Scientist: The target is an outer membrane beta-barrel domain protein from Alphaproteobacteria, possibly just one domain of it.

Target sequence: MPYILHRIALAAFLCAAVAPTSSRGAETPDADQFGEAIFGFGGVLTDENMGRSANPFGVSYENRITAGVGYQRYFYRPHDVQVGMEVGVAARAIGGVTGEVWGGPVIRYDGFSIANTINISPSFTAGLSAVSGTHRGREQRLEERYEGNAALLFYLGPELNVSFADTPEVEAFWRLHHRSGANGTLGNMRGAMNANVLGLRLRY

Starting nanobody, numbered sequentially along the chain: EVQLVESGGGVVQPGGSLRLSCVASRITELPIFMAWYRQTPGNQRDWLATINYDGDSGYADSVKGRFTVSRDNAKNTVYLQMNSLRPEDTALYYCRDWNSVYWGQGTLVTVSS

Structure prediction before any mutation:
């Protein structure tokens, strides 16, 4: 218990420490070409590795769900690309309840459109993820199999975002929410958790 | 500190024309997707037109055939040519980088008989 709380607190602290602060109430737009966003999502954990889970229609799911919220702040925008930081919190449910926090850099590409009315933006978050305990199912099974510790793992979140010209502040997204030890590099884990999630983002 | 500054608004009679400009400052090139919107008091902003970097455009049905969006990437400027103006076109007009969160101050267009 204490080690999990310290890991969650450390991950949240590190993510908060890298989040940029905006100007103090000045109306000047000196940093305002970059944006902030909040988002919420829900989805289902898969019973397969990351590669197979990237096809949400052909993957085997387990009877476990996740839901969460997050925050992004962007601070660099070369051409069609935006670079920022993301932090988030989630719960995993069915078969008990476990918590997760994650954070790291995010990059997105805004150069695709359909008929100049729909924007499609692939994005990718990479960083660290800490949990209150492994969730029943694949995550716990792999922790036991590898005799590992999945409390703190690498986070990867490949994502596709869709927005419409008439409501450009709102995006819908699909994300593969992934935690792994990168072949034993962290926590003596080879994989751990995948979920296909859908969400909404408010950009401001 | 990129800023989008709209200009070219004014008062015009029904059937008249105006050209609005949107100038981006302090950048080397315009964003890939730029758009025009308008807002009347008490209403939501309405999308009018979008233009990509290559000059391909899309329009809302309410302005199709009357409004033309264009861009001059060398001048970091997007234009909205408005023809056959009607009293219901009276609004505050905004440009926006579609993938940013930034709204400018807008330029007022008044169409009065």
């Amino acid at each position: 218990m204490p080690y999990i709380l310290h890991r969650i607190a450390l991950a949240a602290f590190l993510c908060a420490a890298v989040a940029p602060t905006s100007s103090r109430g000045a109306e000047t737009p000196d940093a305002d070409q970059f944006g902030e966003a909040i988002f919420g999502f829900g989805g289902v954990l898969t019973d397969e590795n990351m590669g197979r889970s990237a096809n949400p229609f052909g993957v085997s799911y387990e009877n476990r769900i996740t839901a969460g919220v997050g925050y992004q702040r962007y601070f660099y925008r070369p051409h069609d690309v935006q670079v920022g930081m993301e932090v988030g919190v989630a719960a995993r449910a069915i078969g008990g309840v476990t918590g997760e926090v994650w954070g790291g850099p995010v990059i997105r590409y805004d150069g695709f459109s359909i008929a100049n009315t729909i924007n499609i933006s692939p994005s990718f978050t990479a960083g660290l993820s800490a949990v209150s305990g492994t969730h029943r199912g694949r995550e716990q099974r792999l922790e036991e199999r590898y005799e590992g510790n999945a409390a703190l793992l690498f986070y990867l979140g490949p994502e596709l975002n869709v927005s419409f010209a008439d409501t450009p502040e709102v995006e819908a997204f699909w994300r593969l929410h992934h935690r792994s030890g990168a072949n034993g590099t962290l926590g003596n884990m080879r994989g751990a958790m995948n979920a296909n999630v859908l969400g909404l983002r408010l950009r401001y | 500190e990129v800023q989008l500054v709209e200009s070219g608004g004014g008062v015009v009679q029904p059937g008249g024309s105006l050209r609005l400009s949107c100038v981006a400052s302090r950048i080397t090139e315009l964003p890939i997707f730029m758009a025009w919107y308008r807002q009347t008091p008490g209403n939501q902003r309405d999308w009018l037109a979008t233009i990509n970097y290559d000059g391909d455009s899309g329009y809302a049905d309410s302005v199709k055939g009357r409004f033309t969006v264009s861009r001059d990437n060398a001048k970091n400027t997007v234009y909205l040519q408005m023809n056959s103006l009607r009293p219901e076109d009276t609004a505050l007009y905004y440009c926006r980088d579609w993938n940013s969160v930034y709204w400018g101050q807008g330029t007022l267009v008044t169409v009065s008989s």

Where does it sit?

Colleague: On a mix of strands and loops, including the target's D32–G35, R77–Q82, D110–N119, F164–E169 and R203. Nothing here is measured: structures and outcomes alike are computed predictions.

Scientist: Would you expect N99S, in the binder's CDR3, to destabilise the complex?

Colleague: Yes, it is likely destabilised. Serine keeps the backbone hydrogen bonds to the target's Q82 and R203 and still rests against D110, but loses asparagine's side-chain hydrogen bond to R203. That may be the cost, and small contact gains in CDR1 don't make up for it.

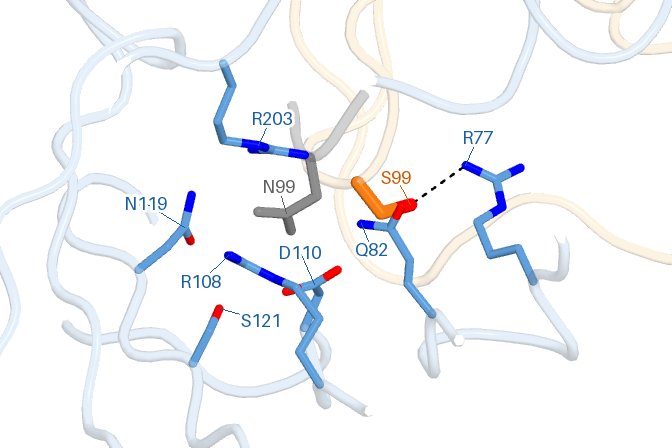
N99S near the target's Q82, D110 and R203, with the old side chain gray, the new one orange and target residues blue. In every panel, a dashed line is a polar contact in that particular model; the text follows the consensus of the predictions, so the two can differ.

Scientist: Is the N99Y mutant worth synthesizing for tighter binding?

Colleague: On this prediction, no; it binds far worse than the incumbent, still the starting design. The mutant has no reliable pose, so its contacts can't be read. Perhaps the loop, in this sequence, struggles to seat a ring where asparagine meets the target's D110 and R203.

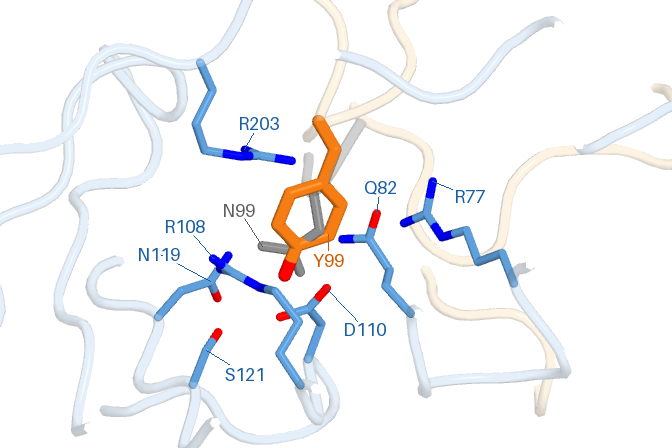
N99Y with the target's Q82, D110 and R203.

Scientist: I'm deciding whether to order S100Q, next along CDR3. Better or worse?

Colleague: Much worse, by the prediction. Serine only grazes the target's R77 and R203, and with glutamine the binder's placement becomes uncertain. I infer there is little room for a longer side chain.

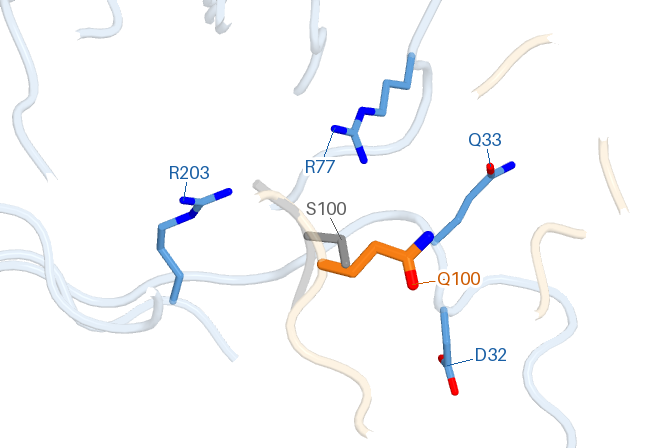
S100Q laid onto the earlier pose, with the target's Q33, R77 and R203.

Scientist: Is the interaction likely to be reinforced by P31Y, in CDR1?

Colleague: No, it is likely badly undermined. Proline only brushes the target's R77, and the mutant has no dependable pose, so contacts explain little. Proline restricts the backbone and may hold CDR1 in shape, or tyrosine may simply be too large.

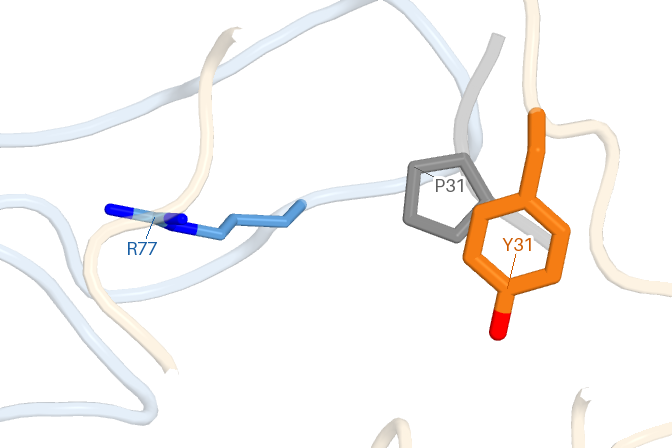
P31Y with the target's R77.

Scientist: Is binding gained or reduced with R96N, at the start of CDR3?

Colleague: Sharply reduced, in the model. Arginine lies against the target's P168 and forms a salt bridge with E169. Asparagine is shorter and neutral, so it plausibly does neither job, though the mutant's pose is too uncertain to tell.

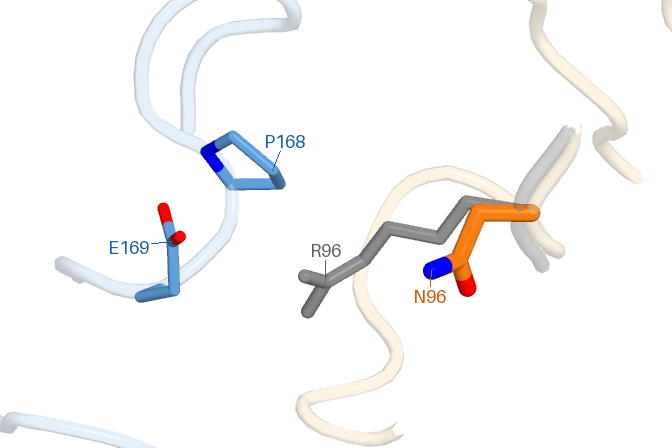
R96N laid onto the earlier pose, with the target's P168 and E169.

Scientist: How does W98A, also in CDR3, bind compared with the incumbent?

Colleague: It is predicted to bind far more weakly. Tryptophan spreads across the target's N116 to N119, F164, A165 and P168. A methyl group could cover little of that surface, which probably explains why no convincing pose emerges.

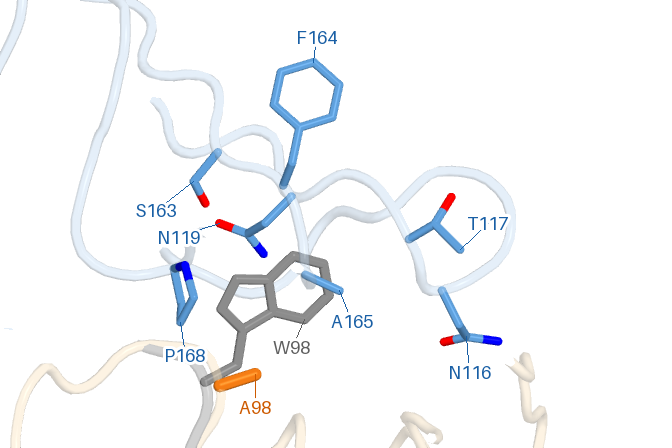
W98A laid onto the earlier pose, with the target's T117, N119, F164 and P168.

Scientist: Would you expect S100G to destabilise the complex?

Colleague: No, it is likely stabilised, and this mutant becomes the incumbent. Serine's faint contacts with the target's R77 and R203 shrink to a faint one with R77, so contacts don't explain the gain. Given the glutamine result, glycine may relieve crowding or let CDR3 turn more easily.

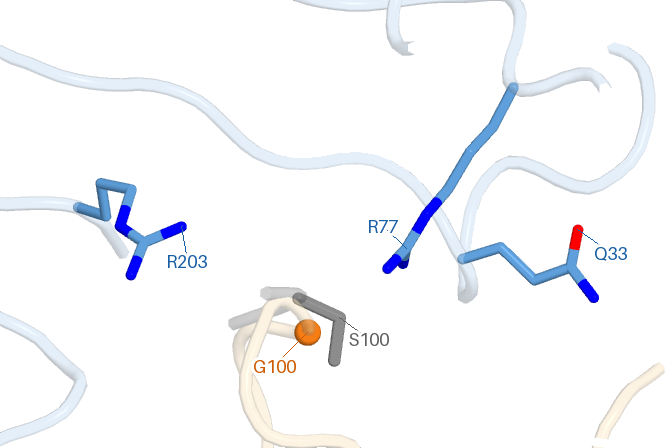
S100G with the target's Q33, R77 and R203.

Scientist: With G100 in place, is W98L worth making?

Colleague: No, it probably binds far worse. Leucine is hydrophobic, but it lacks the broad, flat ring that tryptophan lays on the target's T117, N119, F164 and P168, and the pose becomes unreliable. Hydrophobicity alone seems insufficient.

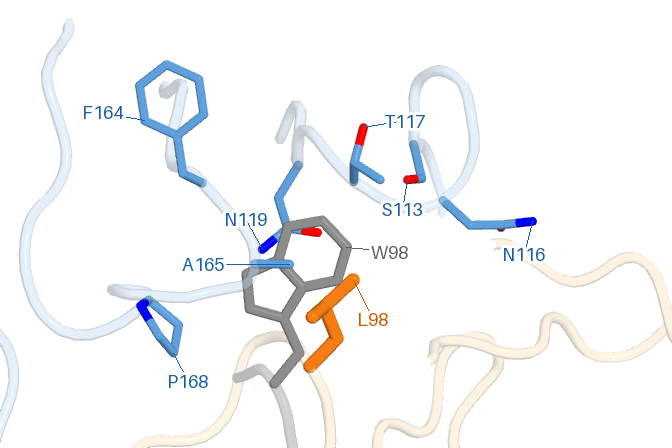
W98L with the target's T117, N119, F164 and P168.

Scientist: If I order D97S, in CDR3, should I expect better or worse binding?

Colleague: Worse; predicted binding drops steeply. Aspartate forms a salt bridge with the target's R77, whereas serine makes no lasting contact. The binder shifts, its W98 leaving the target's P168 and its V101 leaving G35. The charge pair may therefore position the whole loop.

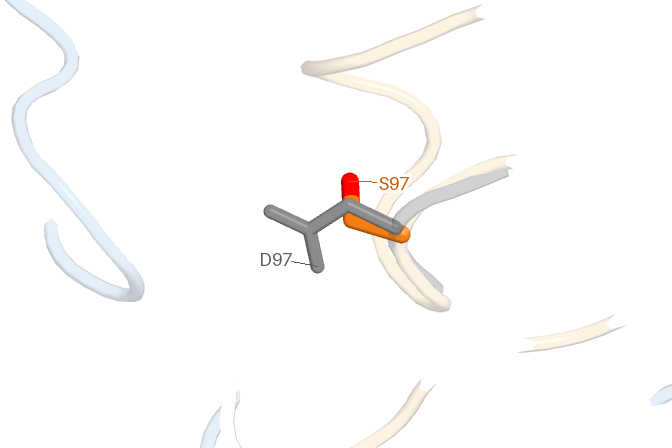
D97S, with the old binder laid onto the new pose and no target residue near enough to draw.

Scientist: Is Y102L, at the end of CDR3, likely to reinforce the interaction?

Colleague: Yes, it is likely reinforced, making S100G/Y102L the incumbent. Tyrosine had only been skimming the target's D32, while leucine packs against it. The smaller, branched side chain may fit more snugly. The gain comes even though the binder's E1 now sits near the like-charged D32.

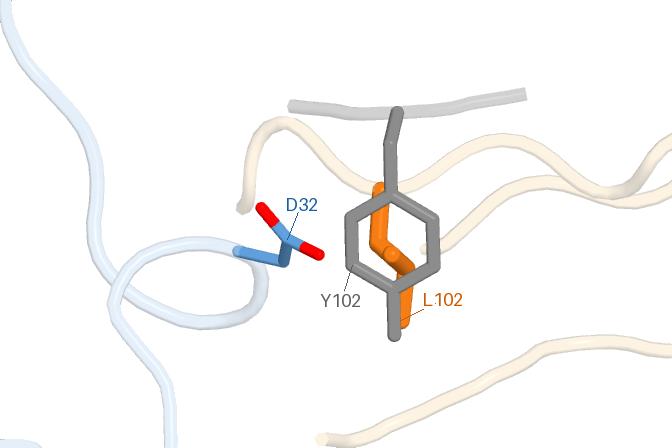
Y102L with the target's D32.

Scientist: Is binding gained or reduced with W98Y?

Colleague: Greatly reduced, according to the prediction, with no trustworthy pose. Tyrosine is aromatic, but its ring is smaller and ends in a polar hydroxyl. Taken with alanine and leucine, this suggests that the target's patch from T117 across to P168 needs tryptophan's size and shape.

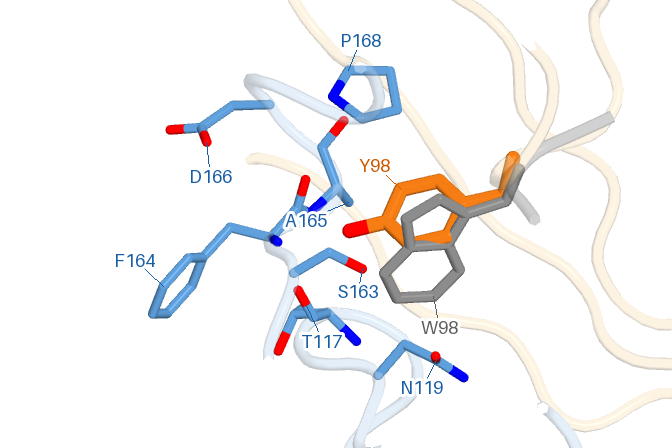
W98Y laid onto the earlier pose, with the target's T117, N119, F164 and P168.

Scientist: Describe how F33Y, in CDR1, compares with the incumbent.

Colleague: Its modelled binding is much weaker. Phenylalanine rests on the target's G111 and S113, and the replacement leaves the pose unresolved. Only a hydroxyl is added, so I suspect the ring's tip has no room for it, or no hydrogen-bond partner.

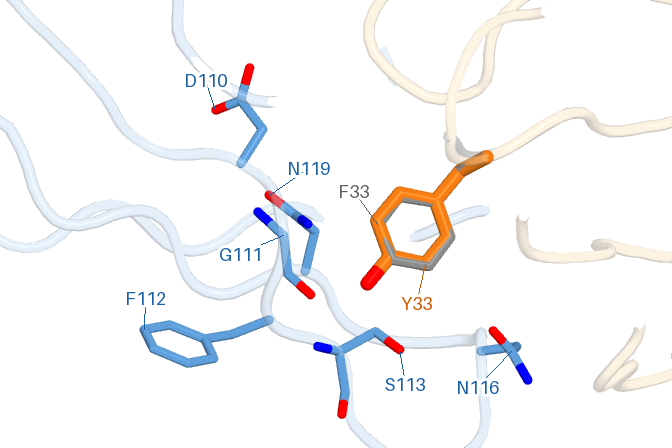
F33Y laid onto the earlier pose, with the target's G111, F112 and S113.

Scientist: Would D97F be expected to destabilise the complex?

Colleague: Yes, probably severely. Phenylalanine can't form aspartate's salt bridge with the target's R77, and no credible pose is found. A small polar residue and a large aromatic both fare badly here, which points to the negative charge.

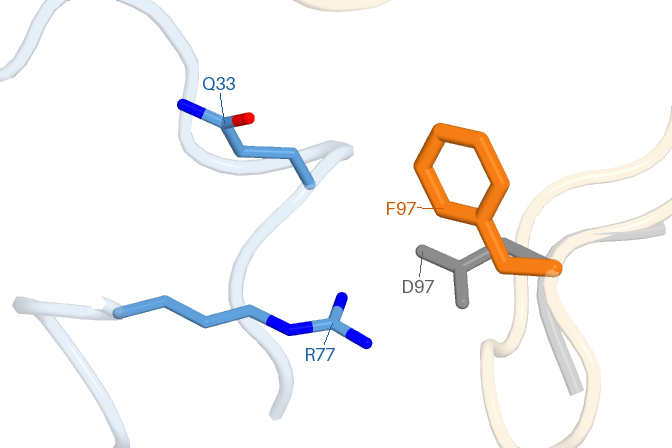
D97F laid onto the earlier pose, with the target's Q33 and R77.

Scientist: Is N99Y worth synthesizing on the S100G/Y102L background?

Colleague: Yes, likely worth it: predicted binding improves, and it becomes the incumbent. Like asparagine, tyrosine lies against the target's D110 and keeps a backbone hydrogen bond to R203, though the one to Q82 goes. The binder's I32 and Y53 now reach the target's H79, and its F33 reaches N119. Meanwhile its W98 gives up N116 and I118, and its W103 gives up P168.

The same replacement fares far worse in the starting sequence, so context matters. Neighbouring G100 may let the loop accommodate the ring, but no mutant separates its role from that of L102.

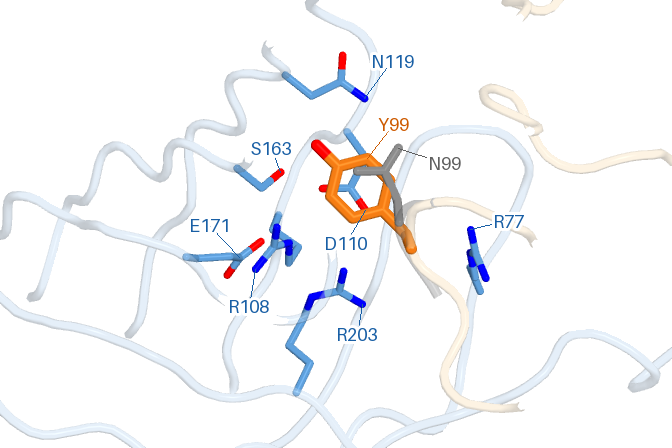
N99Y with the target's D110, N119 and R203.

Scientist: I'm weighing an order for Y99R. Better or worse than the incumbent?

Colleague: Worse; predicted binding drops, so tyrosine stays. Arginine keeps the contacts with the target's D110 and R203, restores the backbone bond to Q82 and touches N119. The binder's W47 and W98 also gain contacts. However, its E29 and I32 stop packing against the target's H79, and its F33 leaves N119. Loosening CDR1, or bringing a positive charge near R203, may outweigh the gains.

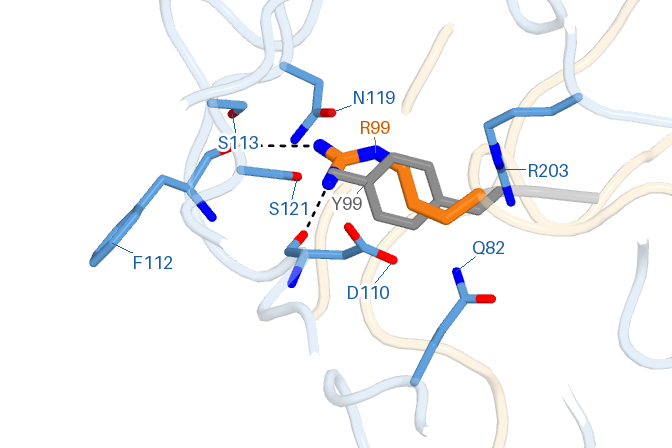
Y99R with the target's Q82, D110, N119 and R203.

Scientist: Which design comes out best overall?

Colleague: N99Y/S100G/Y102L, which is predicted to bind far better than the start, with a confidently modelled interface.

Final sequence: EVQLVESGGGVVQPGGSLRLSCVASRITELPIFMAWYRQTPGNQRDWLATINYDGDSGYADSVKGRFTVSRDNAKNTVYLQMNSLRPEDTALYYCRDWYGVLWGQGTLVTVSS

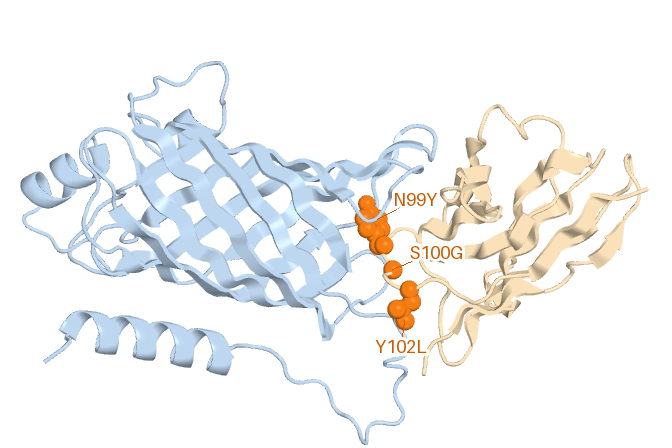
The final complex, with the target pale blue, the binder pale orange and the side chains that differ from the start as orange spheres.

Scientist: So what does this target want from a binder?

Colleague: The predictions favor an interface centred on CDR3. They favor tryptophan at binder position 98, covering the target's T117, N119, F164, A165 and P168, and an acidic residue at 97, paired with R77. Arginine is preferred to asparagine at 96, against P168, although its salt bridge to E169 is absent from the final model.

Further along, they favor glycine at 100, leucine at 102 against the target's D32, and, with those in place, tyrosine at 99 against D110. The backbone of binder residues 98 to 100 then hydrogen-bonds to the target's R203. In CDR1, they favor keeping P31 and F33. The binder's Y37, W47 and T50 also touch the target, but no replacement probes them.

They argue against shrinking W98, neutralising D97, lengthening the side chain at 100, adding a hydroxyl to F33, or putting serine or arginine at 99. They also warn against judging a replacement on a single background, since tyrosine at 99 helps only after the rest of the loop has changed.